Single substitutions in a minibinder against an Amycolatopsis DUF3168 protein

The starting design is a 63-residue minibinder that lays two helices across the strands and neighboring loops of its target, a DUF3168 domain-containing protein from Amycolatopsis. None of the binders described here has been made or assayed, and all structures and binding effects are computed.

Target sequence: MLVKTLALHLASLGLVRYPPGAPGDVPPCHVVDMPDKPATAVCVYPRTSFPPDDDLSGYEWPELQVIVRTATDAGHEAGWVLAERIRLALRDTAEVTWAAGTAHVRHVFTCDANESSPLELEPQAGRRRWSVSFQIHLLTEVPAP

Starting binder sequence: NYYYKGLSKEERMKVAIEKIEKVYKALVRYIGENPEKFSEERIKSIFSKFLEHAKKRLEKALN

This is the structural model for those sequences.
Amino acid sequence: MLVKTLALHLASLGLVRYPPGAPGDVPPCHVVDMPDKPATAVCVYPRTSFPPDDDLSGYEWPELQVIVRTATDAGHEAGWVLAERIRLALRDTAEVTWAAGTAHVRHVFTCDANESSPLELEPQAGRRRWSVSFQIHLLTEVPAP
Amino acid sequence: NYYYKGLSKEERMKVAIEKIEKVYKALVRYIGENPEKFSEERIKSIFSKFLEHAKKRLEKALN
């Protein structure tokens, strides 16, 4: 799943912990579903439907969204700062491998940020949320015939 | 979305073309560096999908 690829890549950059139980002083990262706890967390979401995997090309251009949520007692800018670090780390990526050495490895041709800065979303029970999203062009591993 | 707010149609098209060229060059380079991973059939499918993407990006830039 591409969402796991991005979560692993963000963890390799030291921005999040993934899987969410991994040790570290950075927020846990989840994929697809953000749990209610802990209050501070990151989640990677698919924003477009992926086509069926019966395509032999393996070439895709999906969009992903990263949401950063912070605890109610976090500083006003804490979530924005992390979301902006994620945006800057991933924007304008070209010809790199994400999640090398895992089953989720992808060769990423381009990754473009859709926003010029993190967008604030509706808070969730007083917990502020920040969104960054990306247009990605990638090639999945497909065995040669 | 708001990133394109100050751009004319001509400027949006230029940006779209630059992004399309970036992807094209990356695909060609990767295939050339890894020829054993790509049958003729796979290459044809990749570039057919690439052209579909390029068409949609240009259409979006016109709006």

On the first helix, binder K22, V23, A26, L27 and Y30 cover a surface formed by target Y59, H107, F109, T110, H137 and L139, while binder K19 and R29 form salt bridges with target D112 and E95, respectively. The second helix runs along the target loop from D55 to W61. Each trial makes one binder substitution in the current lead, the best design so far, and is compared with it.

In trial 1, H53E gives a predicted gain in affinity. The histidine, on the second helix, packs against target W61 and H137 and hydrogen-bonds to H137. Glutamate gives up H137 but keeps the W61 packing and adds a hydrogen bond there, while binder K49 gains one to target S57. A carboxylate is a good acceptor for the tryptophan ring NH, which may explain the gain. H53E is carried forward.

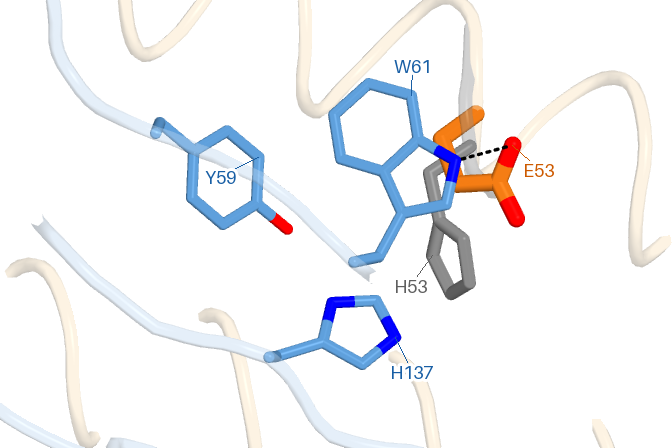
Binder substitution H53E, with the old side chain in gray, the new one in orange, and target Y59, W61 and H137 in blue. Only one of the repeated predictions is pictured each time, with dashes for its possible hydrogen bonds; some don't hold up in repeat predictions, and the text doesn't count them.

In trial 2, the R57E variant's predicted grip on the target is looser. Binder R57, a turn beyond E53, hydrogen-bonds to target H137, whereas glutamate finds no stable partner. Binder E53 picks up packing on H137, but binder F50 leaves target Y59. Placing a second acid next to E53 may be unfavorable.

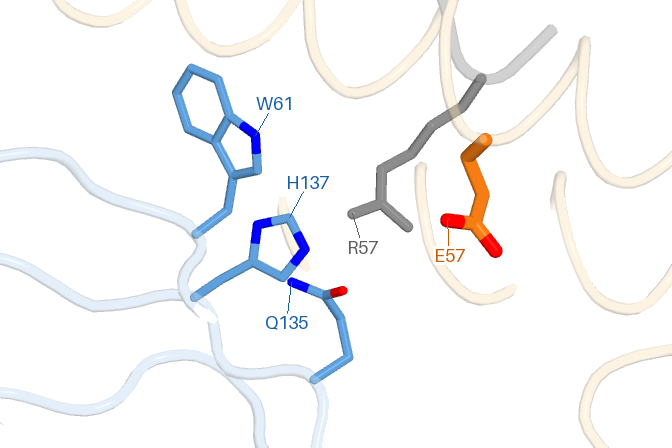
Binder R57E with target W61, Q135 and H137.

In trial 3, the computed effect of Y30F on binding is a reduction. Both rings pack from the first helix against target H107, F109 and L139. The only chemical difference is the hydroxyl, and the contacts do not show why it matters.

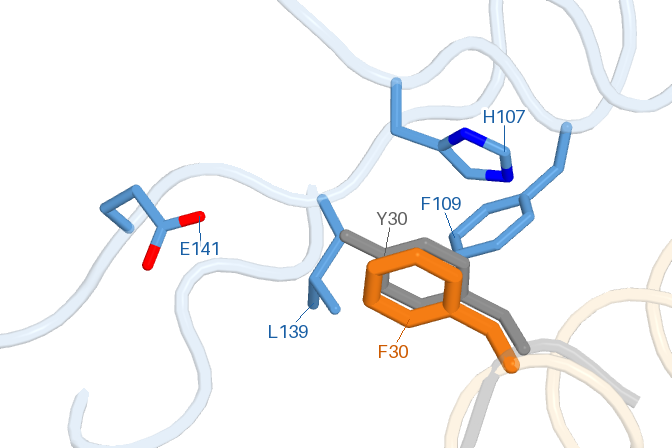
Binder Y30F with target H107, F109, L139 and E141.

In trial 4, the K22D interface is predicted to bind much worse. The lysine packs on target T110, while the short aspartate holds no lasting contact. Across the interface, target W61 also loses its packing with binder K49 and its hydrogen bond with binder E53. Target D92 and D112 lie near the substitution, so charge repulsion plausibly compounds the loss of reach.

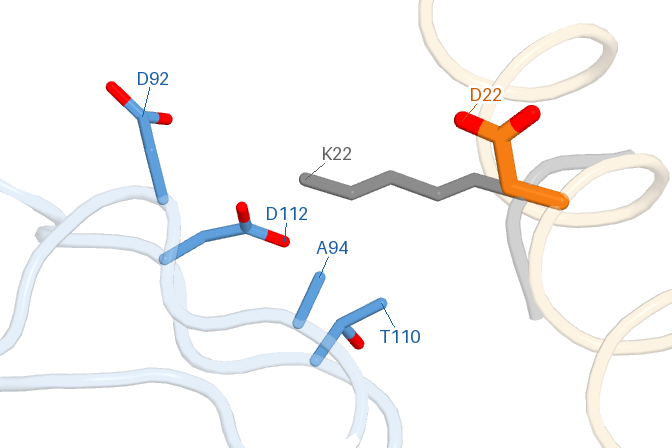
Binder K22D with target D92, A94, T110 and D112.

In trial 5, Y2F makes no real difference to predicted affinity. The tyrosine, in the binder's N-terminal loop, rests on target N114 and E115, and phenylalanine only grazes N114. Binder Y3 gains packing on target A113 as binder I46 loses target S57. The peripheral tyrosine contacts appear dispensable, and the lead is unchanged.

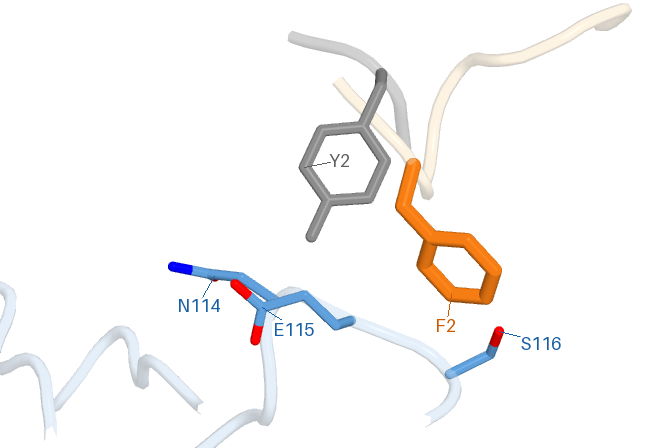
Binder Y2F with target N114, E115 and S116.

In trial 6, the I46Y variant is expected to grip far more loosely. Isoleucine on the second helix fits against target S57 and Y59. The variant cannot be placed on the target with confidence, so its contacts are unknown, but a long aromatic side chain probably exceeds the space beside this loop.

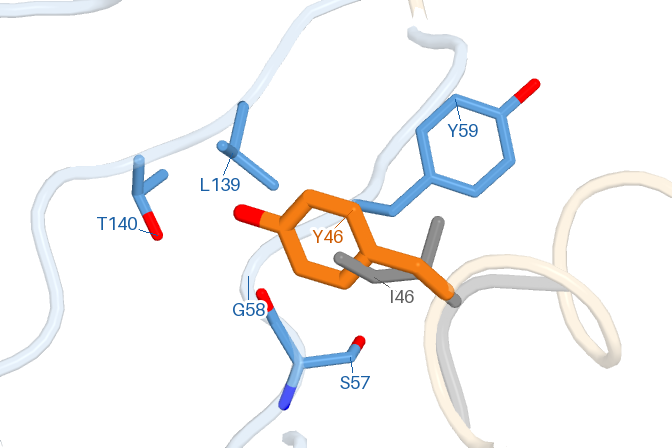
Binder I46Y, with the variant laid onto the earlier design's pose, beside target S57, G58, Y59, L139 and T140.

In trial 7, the predicted effect of K22S is weaker binding. Serine scarcely reaches target T110, where lysine packs, and neighboring binder V23 loses T110 as well. Because serine is neutral, repulsion cannot be the whole problem at position 22. The lysine's length or positive charge seems useful in itself.

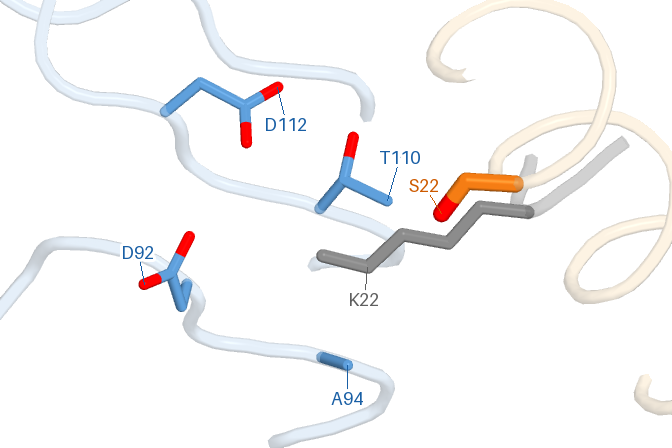
Binder K22S with target D92, A94, T110 and D112.

In trial 8, the V23A interface is modelled as binding about as well as the current lead's. Valine packs on target T110 and H137, whereas alanine contacts target W61. The first helix loses further packing on target T110 and E95, while binder Y3 gains target D112 and binder R57 gains W61. These shifts may offset one another, and valine is retained.

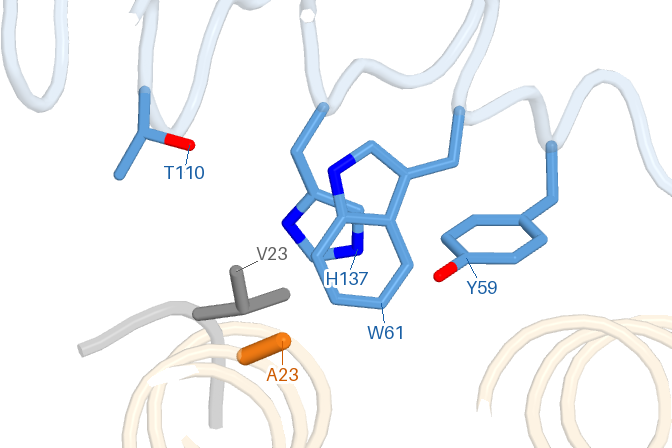
Binder V23A with target Y59, W61, T110 and H137.

In trial 9, K19E brings a large predicted loss in affinity. In the current lead, this first-helix lysine only brushes target D112, and glutamate has no persistent contact. Binder V23 loses target T110, and binder A26 and R29 lose target E95, although binder F50 and R57 gain target W61. Repulsion from D112 is a likely cause, suggesting that charge matters even where contact is light.

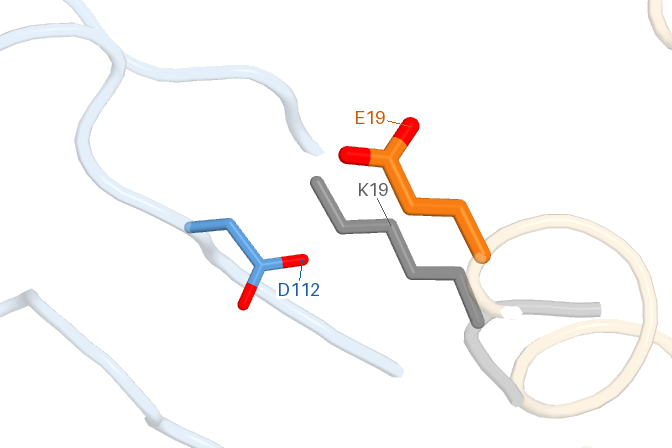
Binder K19E with target D112.

In trial 10, the R57H variant's computed hold is much looser. Histidine trades the arginine's hydrogen bond to target H137 for packing on target W61. Binder K49 loses its hydrogen bond to the target Y59 backbone, and packing on target T110 and E95 is reduced. The ring may unsettle the binder's seating more widely.

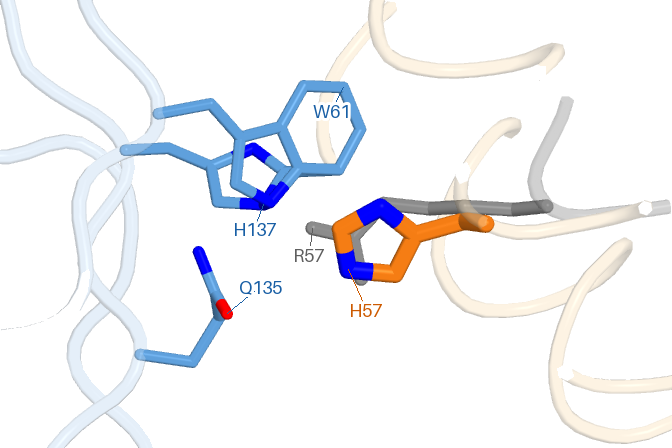
Binder R57H with target W61, Q135 and H137.

In trial 11, the predicted effect of S45D on binding is an improvement. Serine on the second helix hydrogen-bonds to target D55. Aspartate instead packs on target L56 and S57 and hydrogen-bonds to both the backbone and the side chain of S57. This closer fit to the loop apparently outweighs the like charge of nearby target D54. The current lead becomes H53E/S45D.

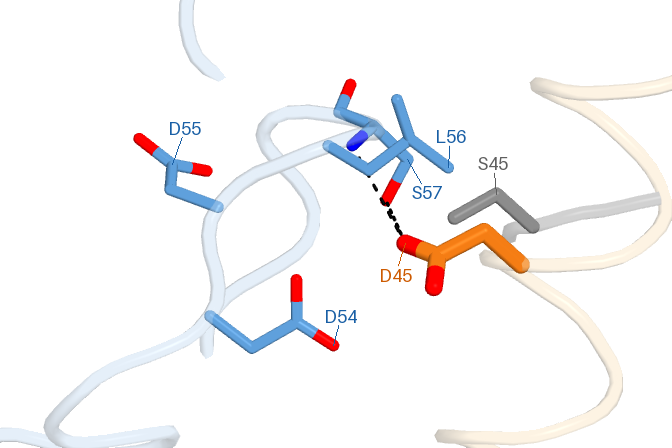
Binder S45D with target D54, D55, L56 and S57.

In trial 12, Y30F is tried on this lead, and the interface is predicted to bind much worse. Packing on target H107, F109 and L139 is again preserved. The contacts still offer no explanation, but losses in both backgrounds point to a role for the hydroxyl.

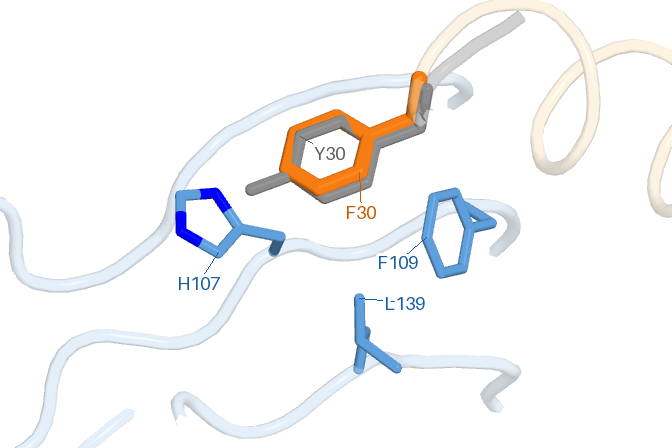
Binder Y30F with target H107, F109 and L139.

In trial 13, A26W leaves predicted affinity essentially unchanged. Alanine on the first helix sits against target E95 and F109. Tryptophan packs on target F109, T110 and H137, with the binder in a different pose. The bulk seems to be accommodated by repositioning, with no net benefit, and alanine stays.

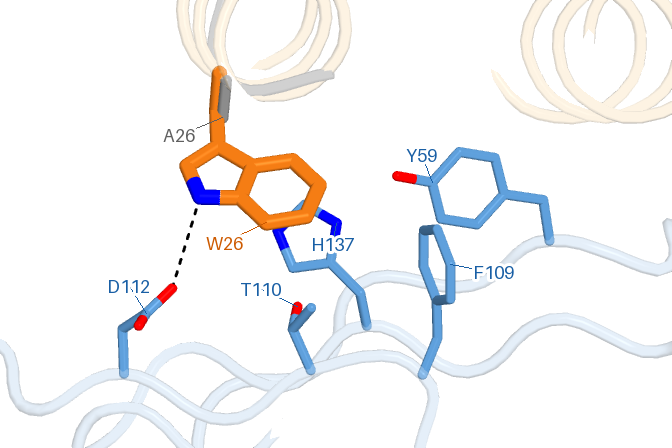
Binder A26W, with the old binder laid onto the new pose, beside target Y59, F109, T110, D112 and H137.

In trial 14, the K22N variant's predicted grip is far looser. In the current lead, the lysine both packs on target T110 and forms a salt bridge with target D112. Asparagine loses the bridge and makes only glancing contact with T110. Like aspartate and serine, it lacks both the reach and the positive charge that this site appears to favor.

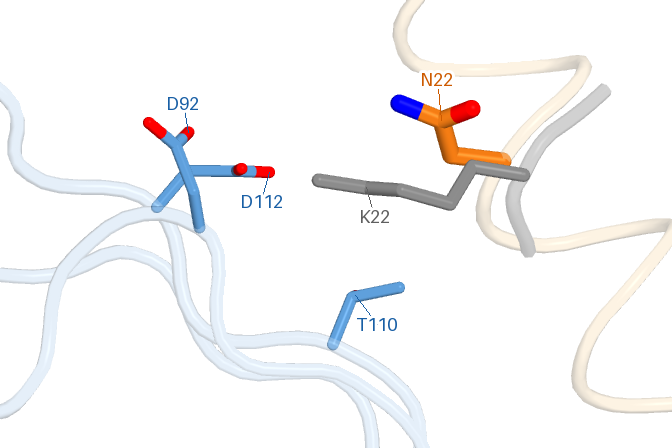
Binder K22N with target D92, T110 and D112.

In trial 15, the computed effect of L27I is stronger binding. Leucine and isoleucine both pack from the first helix against target Y59 and F109, so the contacts do not account for the gain. Branching closer to the backbone may suit these aromatic rings better. The current lead becomes H53E/S45D/L27I.

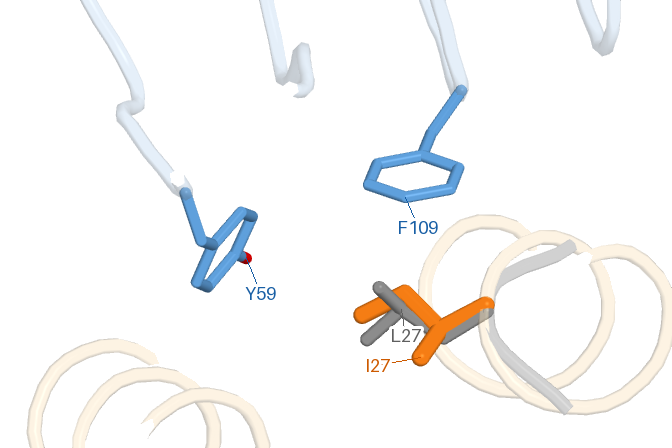
Binder L27I with target Y59 and F109.

In trial 16, the K37F interface is predicted to bind no differently. Lysine, in the loop between the helices, forms a salt bridge with target E141. Phenylalanine packs on target E141, V142 and P143, and binder Y30 and N34 also reach P143. However, binder K22 loses its bridge to target D112, binder S39 leaves target P145, and binder R42 leaves target L139. The exchange appears even, and lysine is kept.

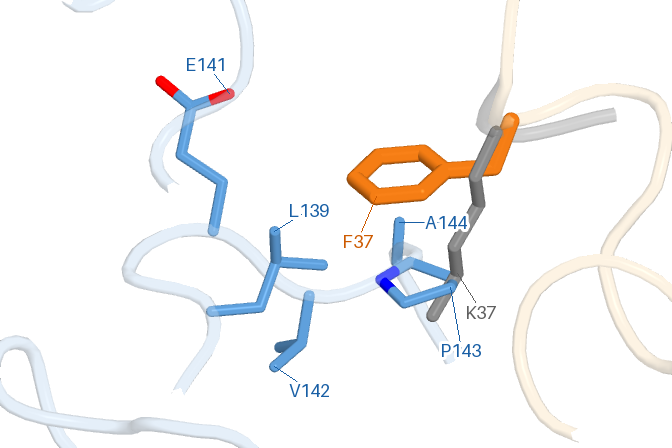
Binder K37F with target L139, E141, V142, P143 and A144.

In trial 17, E53A causes a large drop in predicted affinity. Glutamate packs on and hydrogen-bonds to target W61, and the alanine variant has no reliable modelled pose. A methyl group cannot form that bond and offers little packing, which supports reading position 53 as an anchor.

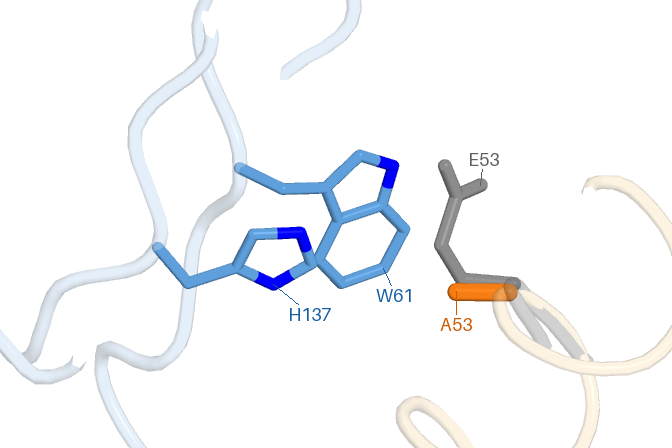
Binder E53A, with the variant laid onto the earlier design's pose, beside target W61 and H137.

In trial 18, the A26T variant is expected to hold the target far more loosely. Alanine lies against target E95 and F109, while threonine leaves the binder's placement uncertain. Size alone is an unlikely cause, since tryptophan is tolerated in another pose. A polar, beta-branched side chain may suit neither the helix nor the F109 surface.

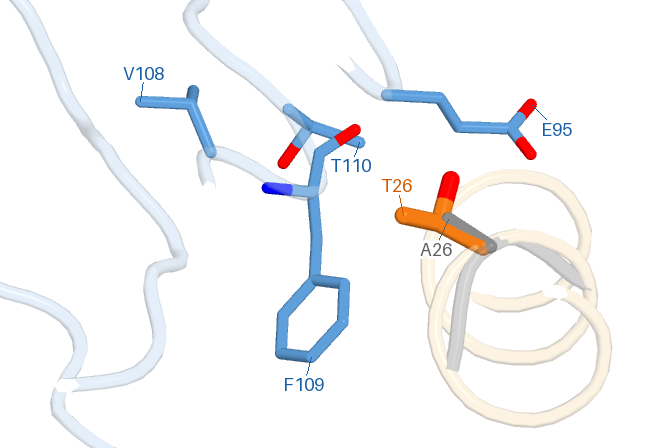
Binder A26T, with the variant laid onto the earlier design's pose, beside target E95, V108, F109 and T110.

In trial 19, the predicted effect of R57N on binding is neutral. In this lead, the arginine packs on and hydrogen-bonds to target Q135. Asparagine keeps no regular target contact, and binder S39 loses target P145. The arginine's contacts therefore seem expendable here, and the earlier losses with glutamate and histidine may reflect what those residues introduce, or the different background. Arginine is retained.

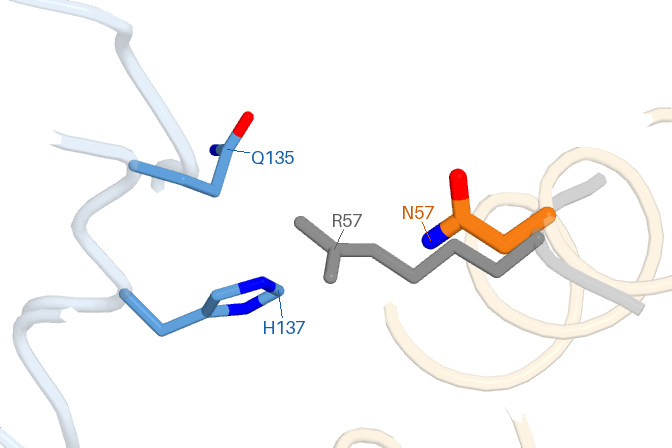
Binder R57N with target Q135 and H137.

The best design overall is H53E/S45D/L27I. It has a confidently modelled interface and is predicted to bind far better than the starting design.

Final binder sequence: NYYYKGLSKEERMKVAIEKIEKVYKAIVRYIGENPEKFSEERIKDIFSKFLEEAKKRLEKALN

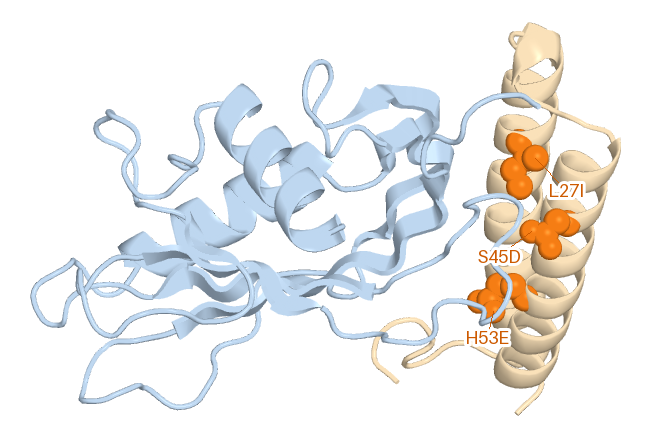
The final complex, with the target in pale blue, the binder in pale orange, and the side chains that differ from the start as orange spheres.

Against this target, the predictions favor a hydrophobic center with well-placed polar anchors. The center takes isoleucine at binder position 27 against target Y59 and F109, isoleucine at 46 against target S57 and Y59, and alanine at 26. Tyrosine is preferred at 30, where it covers target H107, F109 and L139 and, in the final model, hydrogen-bonds to target E141. On the second helix, acidic hydrogen-bond acceptors are favored at 45 for target S57 and at 53 for target W61. On the first, lysines at 19 and 22 complement target D112. Binder R29, R42 and K49 also make polar contacts but are not varied.

Binder positions 2, 23 and 37 tolerate the replacements tried, and 57 tolerates asparagine, all without predicted gain. The predictions argue against acids at 19, 22 or 57, short side chains at 22 or 53, threonine at 26, tyrosine at 46, histidine at 57, and removal of the hydroxyl from binder Y30.